# Tuning a minibinder against an Oxynema Hpt domain

The target is an Hpt domain-containing protein from Oxynema, possibly just one domain of it: MFDFERLEEISGGDLEFQREILEAFLEDSRETLVRVRQSWQSQDAGAIADGAHQIKGSSSNVGASSIQKIALELESQAKQGNLTDTLACIEGLEEQLDGVSLFIRERLSA

The starting design is an 83-residue minibinder: SNPALITLFIQVREALQGREIERARELIEEFEELIDEIYDPDGEGEGEEDEEEESLPPFLQRRFFRRFLPVLRRRFERLKRAQ

The predicted pose of the binder on its target:
Amino acid sequence: MFDFERLEEISGGDLEFQREILEAFLEDSRETLVRVRQSWQSQDAGAIADGAHQIKGSSSNVGASSIQKIALELESQAKQGNLTDTLACIEGLEEQLDGVSLFIRERLSA
Amino acid sequence: SNPALITLFIQVREALQGREIERARELIEEFEELIDEIYDPDGEGEGEEDEEEESLPPFLQRRFFRRFLPVLRRRFERLKRAQ
Repeated sequence: MFDFERLEEISGGDLEFQREILEAFLEDSRETLVRVRQSWQSQDAGAIADGAHQIKGSSSNVGASSIQKIALELESQAKQGNLTDTLACIEGLEEQLDGVSLFIRERLSA
Repeated sequence: SNPALITLFIQVREALQGREIERARELIEEFEELIDEIYDPDGEGEGEEDEEEESLPPFLQRRFFRRFLPVLRRRFERLKRAQ
């Protein structure tokens, strides 16, 4: 799910700060993904690619490597106009973001 | 591209962890100014850019990093109170 070396680099080993970073990432990515799903419904491949590019960049910054990989694939499929495959990527991103939420929740219980 | 935002973010975190109050204050101000300079949604600014196709356009990274300003300011205020 994560590149833990990158996640430690950006958080400096502070778990509370790591949680705050991941909460900001989750919130931003979920808002972006809502717009991506709306763009998929309207078949706007350019808007899908733009939102995928946003998620790819922010996931790279925090080390969310599984999300980064799916976002890269979503961006590639949207740029090629392959909208049939983009729904599966969107659903995969939703599932992975739920996994990030669970990871954050585990740190709150400490 | 976006190295300046992520680099400055890490510098703020380092200053906060090192309890460097004046350095953290200056770096947070610089971070906020960079975020505001990259894109102004009220004024129709444009991203100046060059091209790196794999790079996130500056205004998209600005939105991500702008969400973090309250977190950085809250940690800074906690640091000031602990001195």

The site is mostly helical. The target's Ile10, Phe17, Ile21, Ala24 and Phe25 form a hydrophobic patch, with acidic residues from Asp14 to Glu31 alongside and a more polar stretch around Gln54, Ser58 and Asn61. The binder covers it with helices 1 and 3.

Structures are computed, and every verdict on binding comes from a prediction about the interface, not a measurement. Each round mutates the working design, the best binder so far.

## Round 1: Phe65Met

Phe65, on helix 3, only grazes the target's Asn61. Relative to the working design, Phe65Met is predicted to disfavor complex formation. Methionine grazes the same residue, so the contacts do not explain the loss.

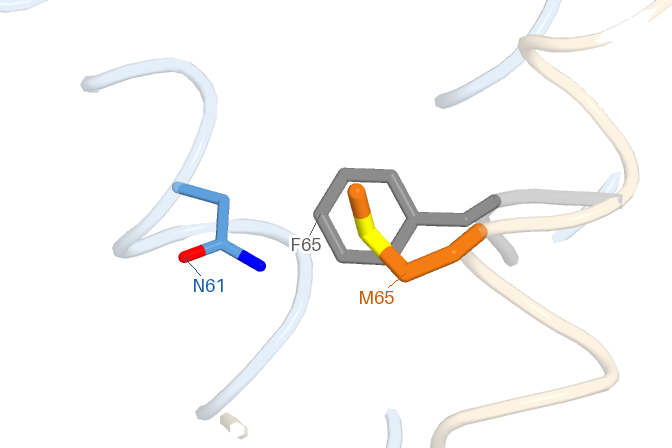
Phe65Met beside the target's Asn61, with the old side chain gray, the new one orange and target residues blue. Throughout, dashed lines are the polar contacts of just the one model drawn; the discussion ignores those that don't recur across predictions.

## Round 2: Leu56Ile

Leu56, on helix 3, has no consistent target contact. In predicted binding, Leu56Ile is on par with the working design. Isoleucine finds no partner either, though the binder's Phe64 now reaches target Val62. Leucine stays.

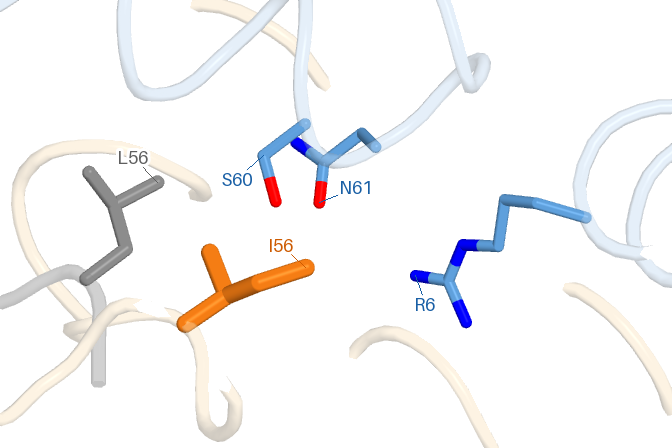
Leu56Ile with target Arg6, Ser60 and Asn61, the old binder superimposed on the new pose.

## Round 3: Leu72Gln

Leu72, on helix 3, rests against the target's Phe17. The prediction for Leu72Gln is strongly unfavorable. The variant cannot be placed confidently on the target, perhaps because a polar amide is a poor cover for that ring.

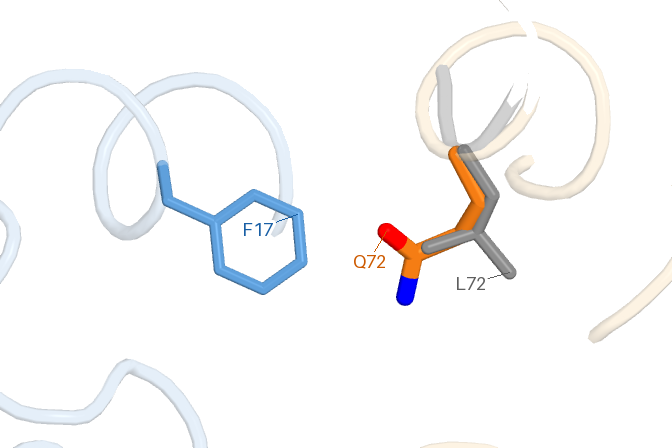
Leu72Gln with target Phe17, the variant superimposed on the earlier pose.

## Round 4: Ile6Met, Phe64Tyr and Arg66Met

On helix 1, Ile6 touches target Ile10 and Asn61. On helix 3, Phe64 lies against target Phe25, Asp28 and Ser58, while Arg66 has no regular partner. Against the working design, the variant's computed binding is worse.

Met6 keeps only Asn61, Tyr64 meets target Ser58 and Asn61, and Met66 remains unengaged. Losing nonpolar contact with target Ile10 and Phe25 may matter, but the three effects cannot be separated.

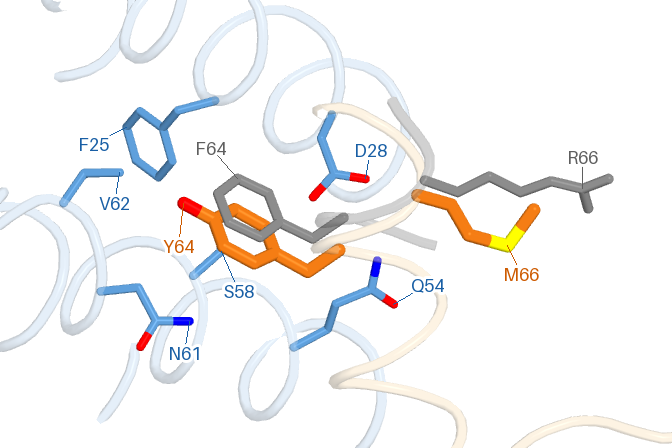
Phe64Tyr and Arg66Met with target Phe25, Asp28, Gln54, Ser58, Asn61 and Val62.

## Round 5: Leu56Pro

Leu56 still has no steady partner on the target. With Leu56Pro applied, predicted binding is maintained. Proline just brushes target His53, and the position seems to tolerate even a constrained backbone. The working design is unchanged.

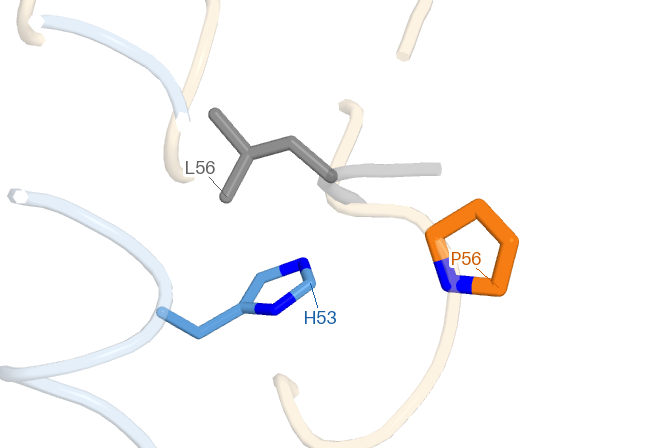
Leu56Pro with target His53, the old binder superimposed on the new pose.

## Round 6: Glu54Lys, Leu56Val and Arg63Ala

Glu54, in a loop, and Leu56 make no lasting target contact. Arg63, on helix 3, hydrogen-bonds to target Thr32 but sits near the like-charged target Arg35. Together, the mutations are predicted to leave complex formation about unchanged.

Lys54 stays free, Val56 and the binder's Leu60 meet target His53, and Ala63 skims target Gln54. Relieving the repulsion may offset the lost hydrogen bond. None of the three is kept.

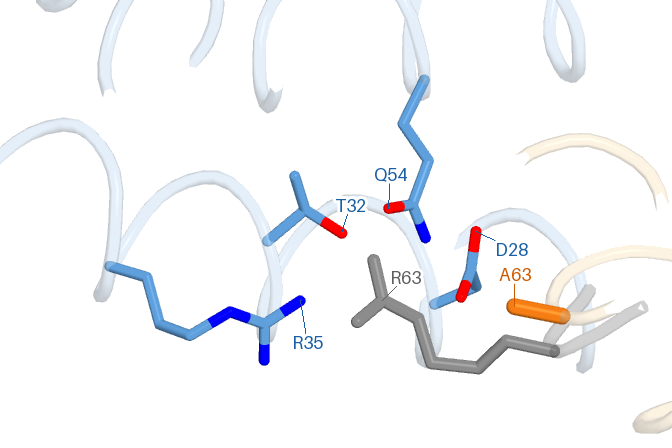
Arg63Ala with target Asp28, Thr32, Arg35 and Gln54.

## Round 7: Phe65Gln

Phe65 has only its glancing contact with target Asn61. As modelled, Phe65Gln makes the binder inferior to the working design. No reliable pose emerges, and so small a contact hardly accounts for that.

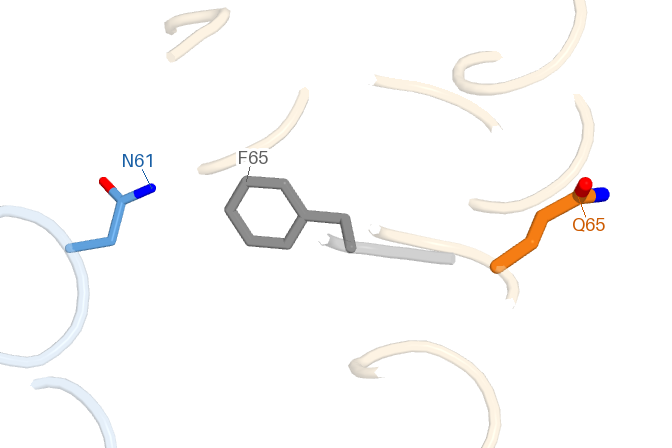
Phe65Gln with target Asn61, the variant superimposed on the earlier pose.

## Round 8: Phe9His, Arg13Met and Glu54Met

On helix 1, Phe9 nestles against target Ile10, Phe17 and Ile21. Arg13 hydrogen-bonds to the backbone of target Glu9 and Ile10 and lies along Ser11, Gly12 and Phe17. The binder's Glu54 is free. The combination is predicted to be highly unfavorable.

The complex cannot be modelled with confidence. A more polar ring at 9 and the loss of hydrogen-bond donors at 13 are both plausible causes.

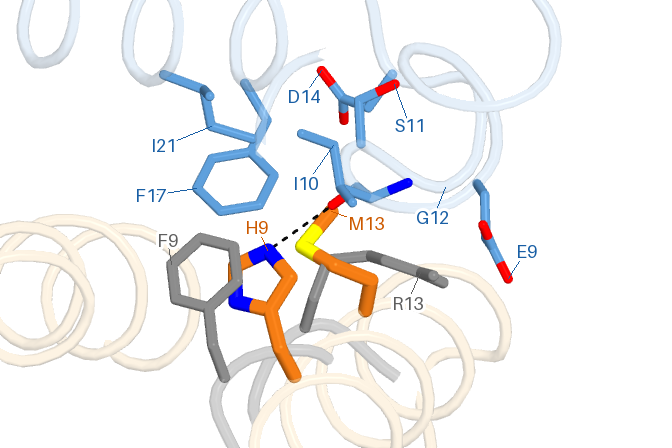
Arg13Met and Phe9His with target Glu9 through Gly12, Asp14, Phe17 and Ile21.

## Round 9: Arg13Val

Arg13 bonds to the target backbone just before the Gly12 loop. Compared with the working design, Arg13Val binds worse in the prediction. Valine retains only target Phe17, and the binder's Ile6 and Phe64 each lose a contact. A short nonpolar side chain cannot replace the guanidinium's hydrogen bonds, which likely explains the drop.

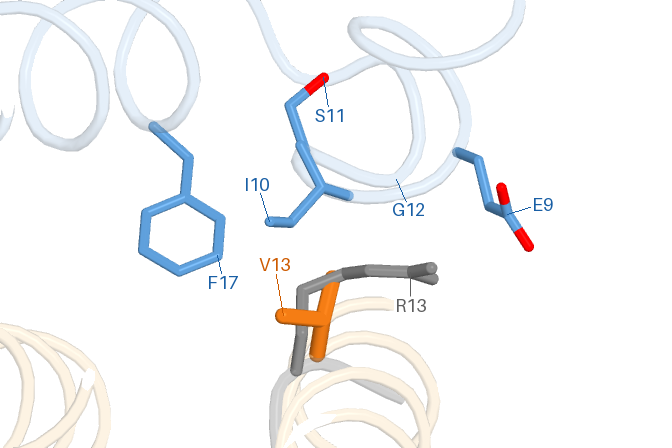
Arg13Val with target Glu9, Ile10, Ser11, Gly12 and Phe17.

## Round 10: Gln61His, Val71Leu and Arg75Tyr

All three sit on helix 3. Gln61 lightly touches target Gln54, Gly57 and Asn61, and Val71 meets target Phe17 and Glu20. Arg75 lies on Phe17 and forms salt bridges with target Asp14, Glu16 and Glu20. With these mutations, predicted binding is sharply reduced.

There is no dependable pose. I suspect the missing charge beside the acidic cluster, although Arg75Tyr is not tested alone.

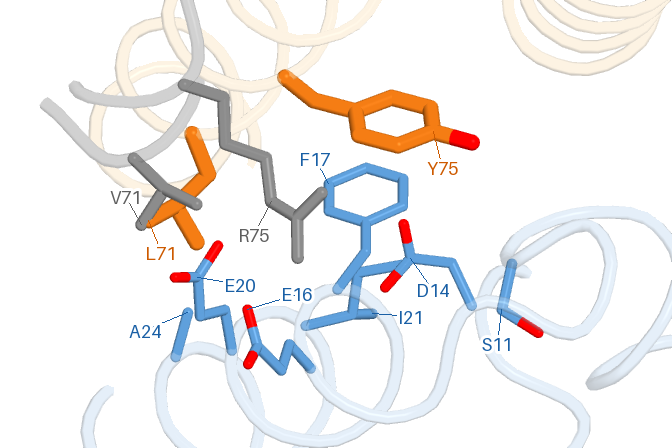
Arg75Tyr and Val71Leu with target Ser11, Asp14, Glu16, Phe17, Glu20, Ile21 and Ala24.

## Round 11: Phe9Leu

Phe9 spans target Ile10, Phe17 and Ile21. Relative to the working design, Phe9Leu is expected to disfavor complex formation. Leucine reaches only Ile10, and among other shifts the binder's Gln17 loses its hydrogen bond to target Gly12. The patch seems to need a broad hydrophobic ring here.

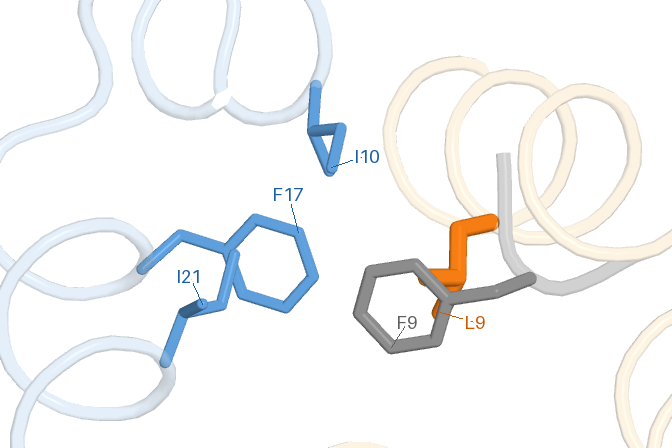
Phe9Leu with target Ile10, Phe17 and Ile21.

## Round 12: Phe65Leu

Phe65 sits at the fringe of target Asn61. In predicted binding, Phe65Leu is inferior to the working design, and its placement is uncertain. Since methionine and glutamine also fall short, the ring may support the binder's own packing.

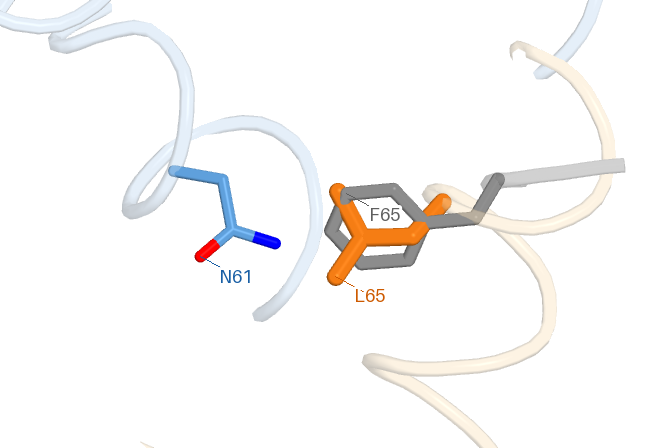
Phe65Leu with target Asn61.

## Round 13: Phe68Leu

Phe68, on helix 3, presses against target Ile21 and Ala24. The prediction for Phe68Leu is strongly favorable, and it becomes the working design.

Leucine keeps both contacts, while the binder's Phe64 gains target Ala24 and Val62 and releases Asp28. The smaller side chain probably relieves crowding and lets its neighbor settle onto more hydrophobic surface.

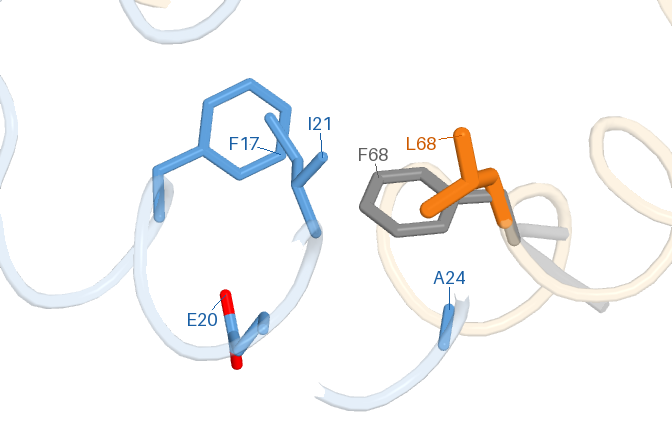
Phe68Leu with target Phe17, Glu20, Ile21 and Ala24.

## Round 14: Ile6Met

Ile6 contacts target Ile10 and Asn61. Against the new working design, the Ile6Met variant's computed binding is about equivalent. Methionine keeps only Asn61, and the binder's Phe9, Phe64 and Leu68 each shed a contact. Gains elsewhere, including a backbone hydrogen bond from binder Gln61 to target Gln54, may compensate. Isoleucine stays.

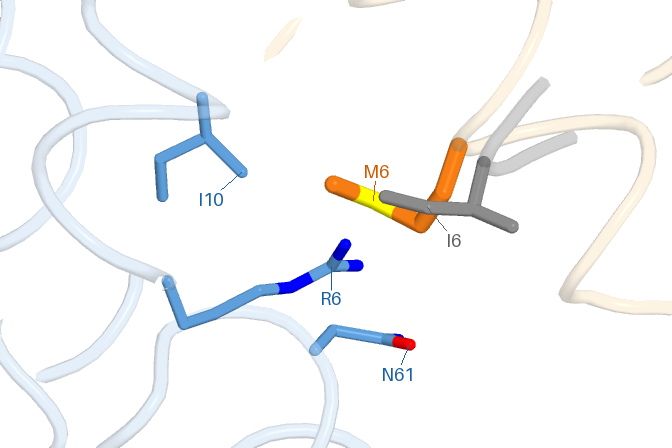
Ile6Met with target Arg6, Ile10 and Asn61.

## Round 15: Phe65Leu on the Leu68 background

Phe65 now packs against target Asn61. With Phe65Leu applied, predicted binding is reduced. Leucine makes no stable target contact, and the binder's Gln17 loses a hydrogen bond to target Ser11. The preference for phenylalanine holds in both backgrounds, consistent with a structural role.

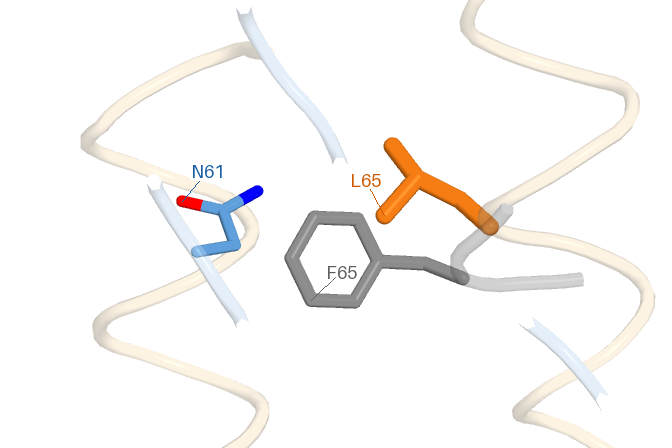
Phe65Leu on the Leu68 background, with target Asn61.

## Round 16: Ile6Met, Phe64Trp and Val71Ile

Ile6 touches target Ile10 and Asn61; Phe64 covers target Ala24, Phe25, Ser58 and Val62; Val71 meets target Phe17 and Glu20. Relative to the working design, the trio is predicted to favor complex formation, and all three are carried forward.

Trp64 keeps phenylalanine's partners, adds target Asp28 and hydrogen-bonds to target Asn61. Ile71 keeps valine's partners, Met6 touches only Asn61, and the binder's Leu68 loses its contacts. A large ring with a hydrogen-bond donor plausibly suits this partly polar surface. Ile6Met alone was neutral, but credit cannot be divided between Trp64 and Ile71.

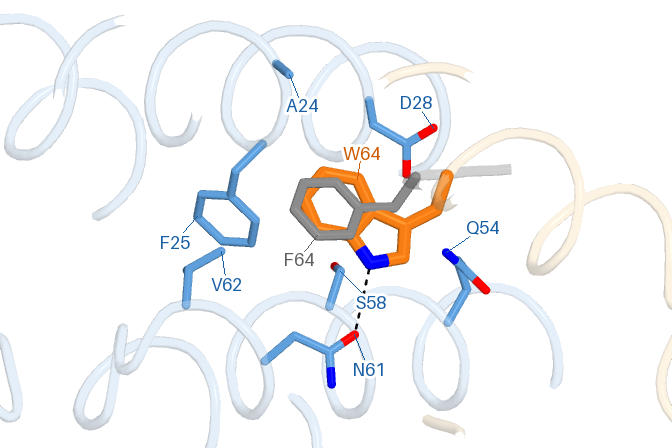
Phe64Trp with target Ala24, Phe25, Asp28, Gln54, Ser58, Asn61 and Val62.

## Round 17: Pro57Lys

Pro57, early in helix 3, now rests on target Asp50. In predicted binding, Pro57Lys is superior to the working design and replaces it.

Lysine contacts target Asp50 and His53, and the binder's Leu56 now reaches target Arg35 and Ala47, though binder Leu60 loses a backbone hydrogen bond. Positive charge near Asp50 may help, although no salt bridge appears; so may a less constrained backbone.

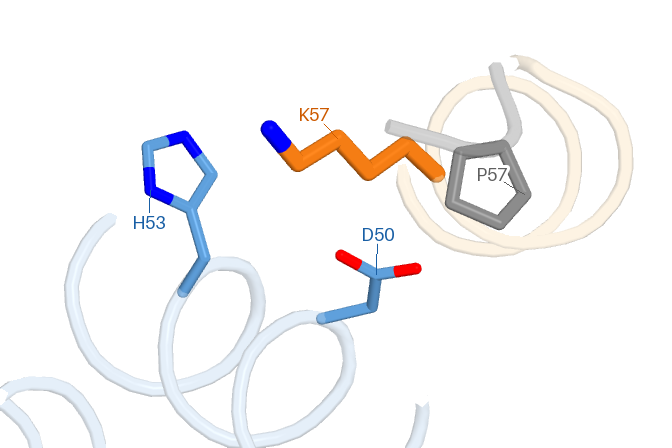
Pro57Lys with target Asp50 and His53.

## Round 18: Glu52Asn

Glu52 lies in a loop with no persistent target contact. Glu52Asn has no appreciable predicted effect. Asparagine is equally unengaged, so this charge probably matters little, and glutamate stays.

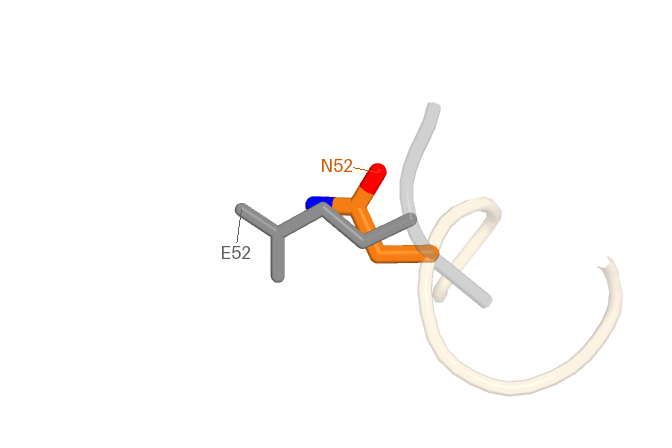
Glu52Asn, with no target residue close enough to draw.

## The resulting design

The best design is the one from round 17, carrying Ile6Met, Pro57Lys, Phe64Trp, Phe68Leu and Val71Ile. It is predicted to bind far better than the start, with a confidently modelled interface.

Its sequence is: SNPALMTLFIQVREALQGREIERARELIEEFEELIDEIYDPDGEGEGEEDEEEESLKPFLQRRWFRRLLPILRRRFERLKRAQ

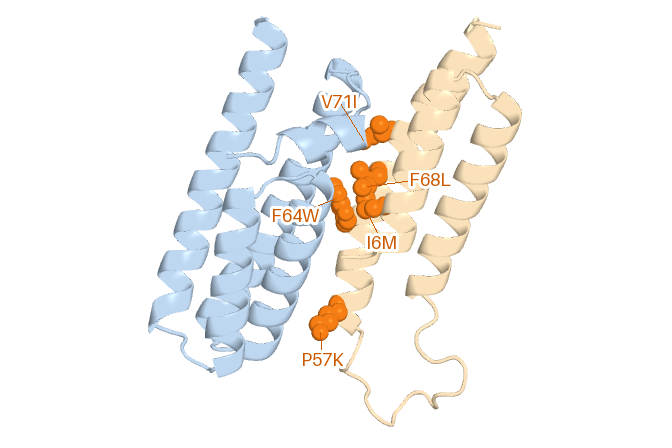
The whole complex, target pale blue and binder pale orange, with side chains that differ from the start as orange spheres.

## What this target wants

The predictions favor hydrophobic cover for the target's Phe17 and Ile21, supplied by binder Phe9, Ile71 and Leu72. Size matters by position: phenylalanine beats leucine at 9, while leucine beats phenylalanine at 68. Tryptophan at 64 bridges target Phe25 and Val62 and bonds to Asn61, though its support comes from a combined mutation.

Around that core, they favor long basic side chains. Binder Arg13 bonds to the target backbone, and lysine outperforms proline at 57, beside target Asp50. Binder Arg67 pairs with target Glu27, Asp28 and Glu31, Arg75 with Asp14, Glu16 and Glu20, and Arg78 with Glu16, although none of these three is tested singly.

The predictions argue against polar replacements over target Phe17, shortening binder Arg13, and replacing binder Phe65 despite its modest contact. Binder positions 52 and 56 tolerate the changes tried, but show no gain from them.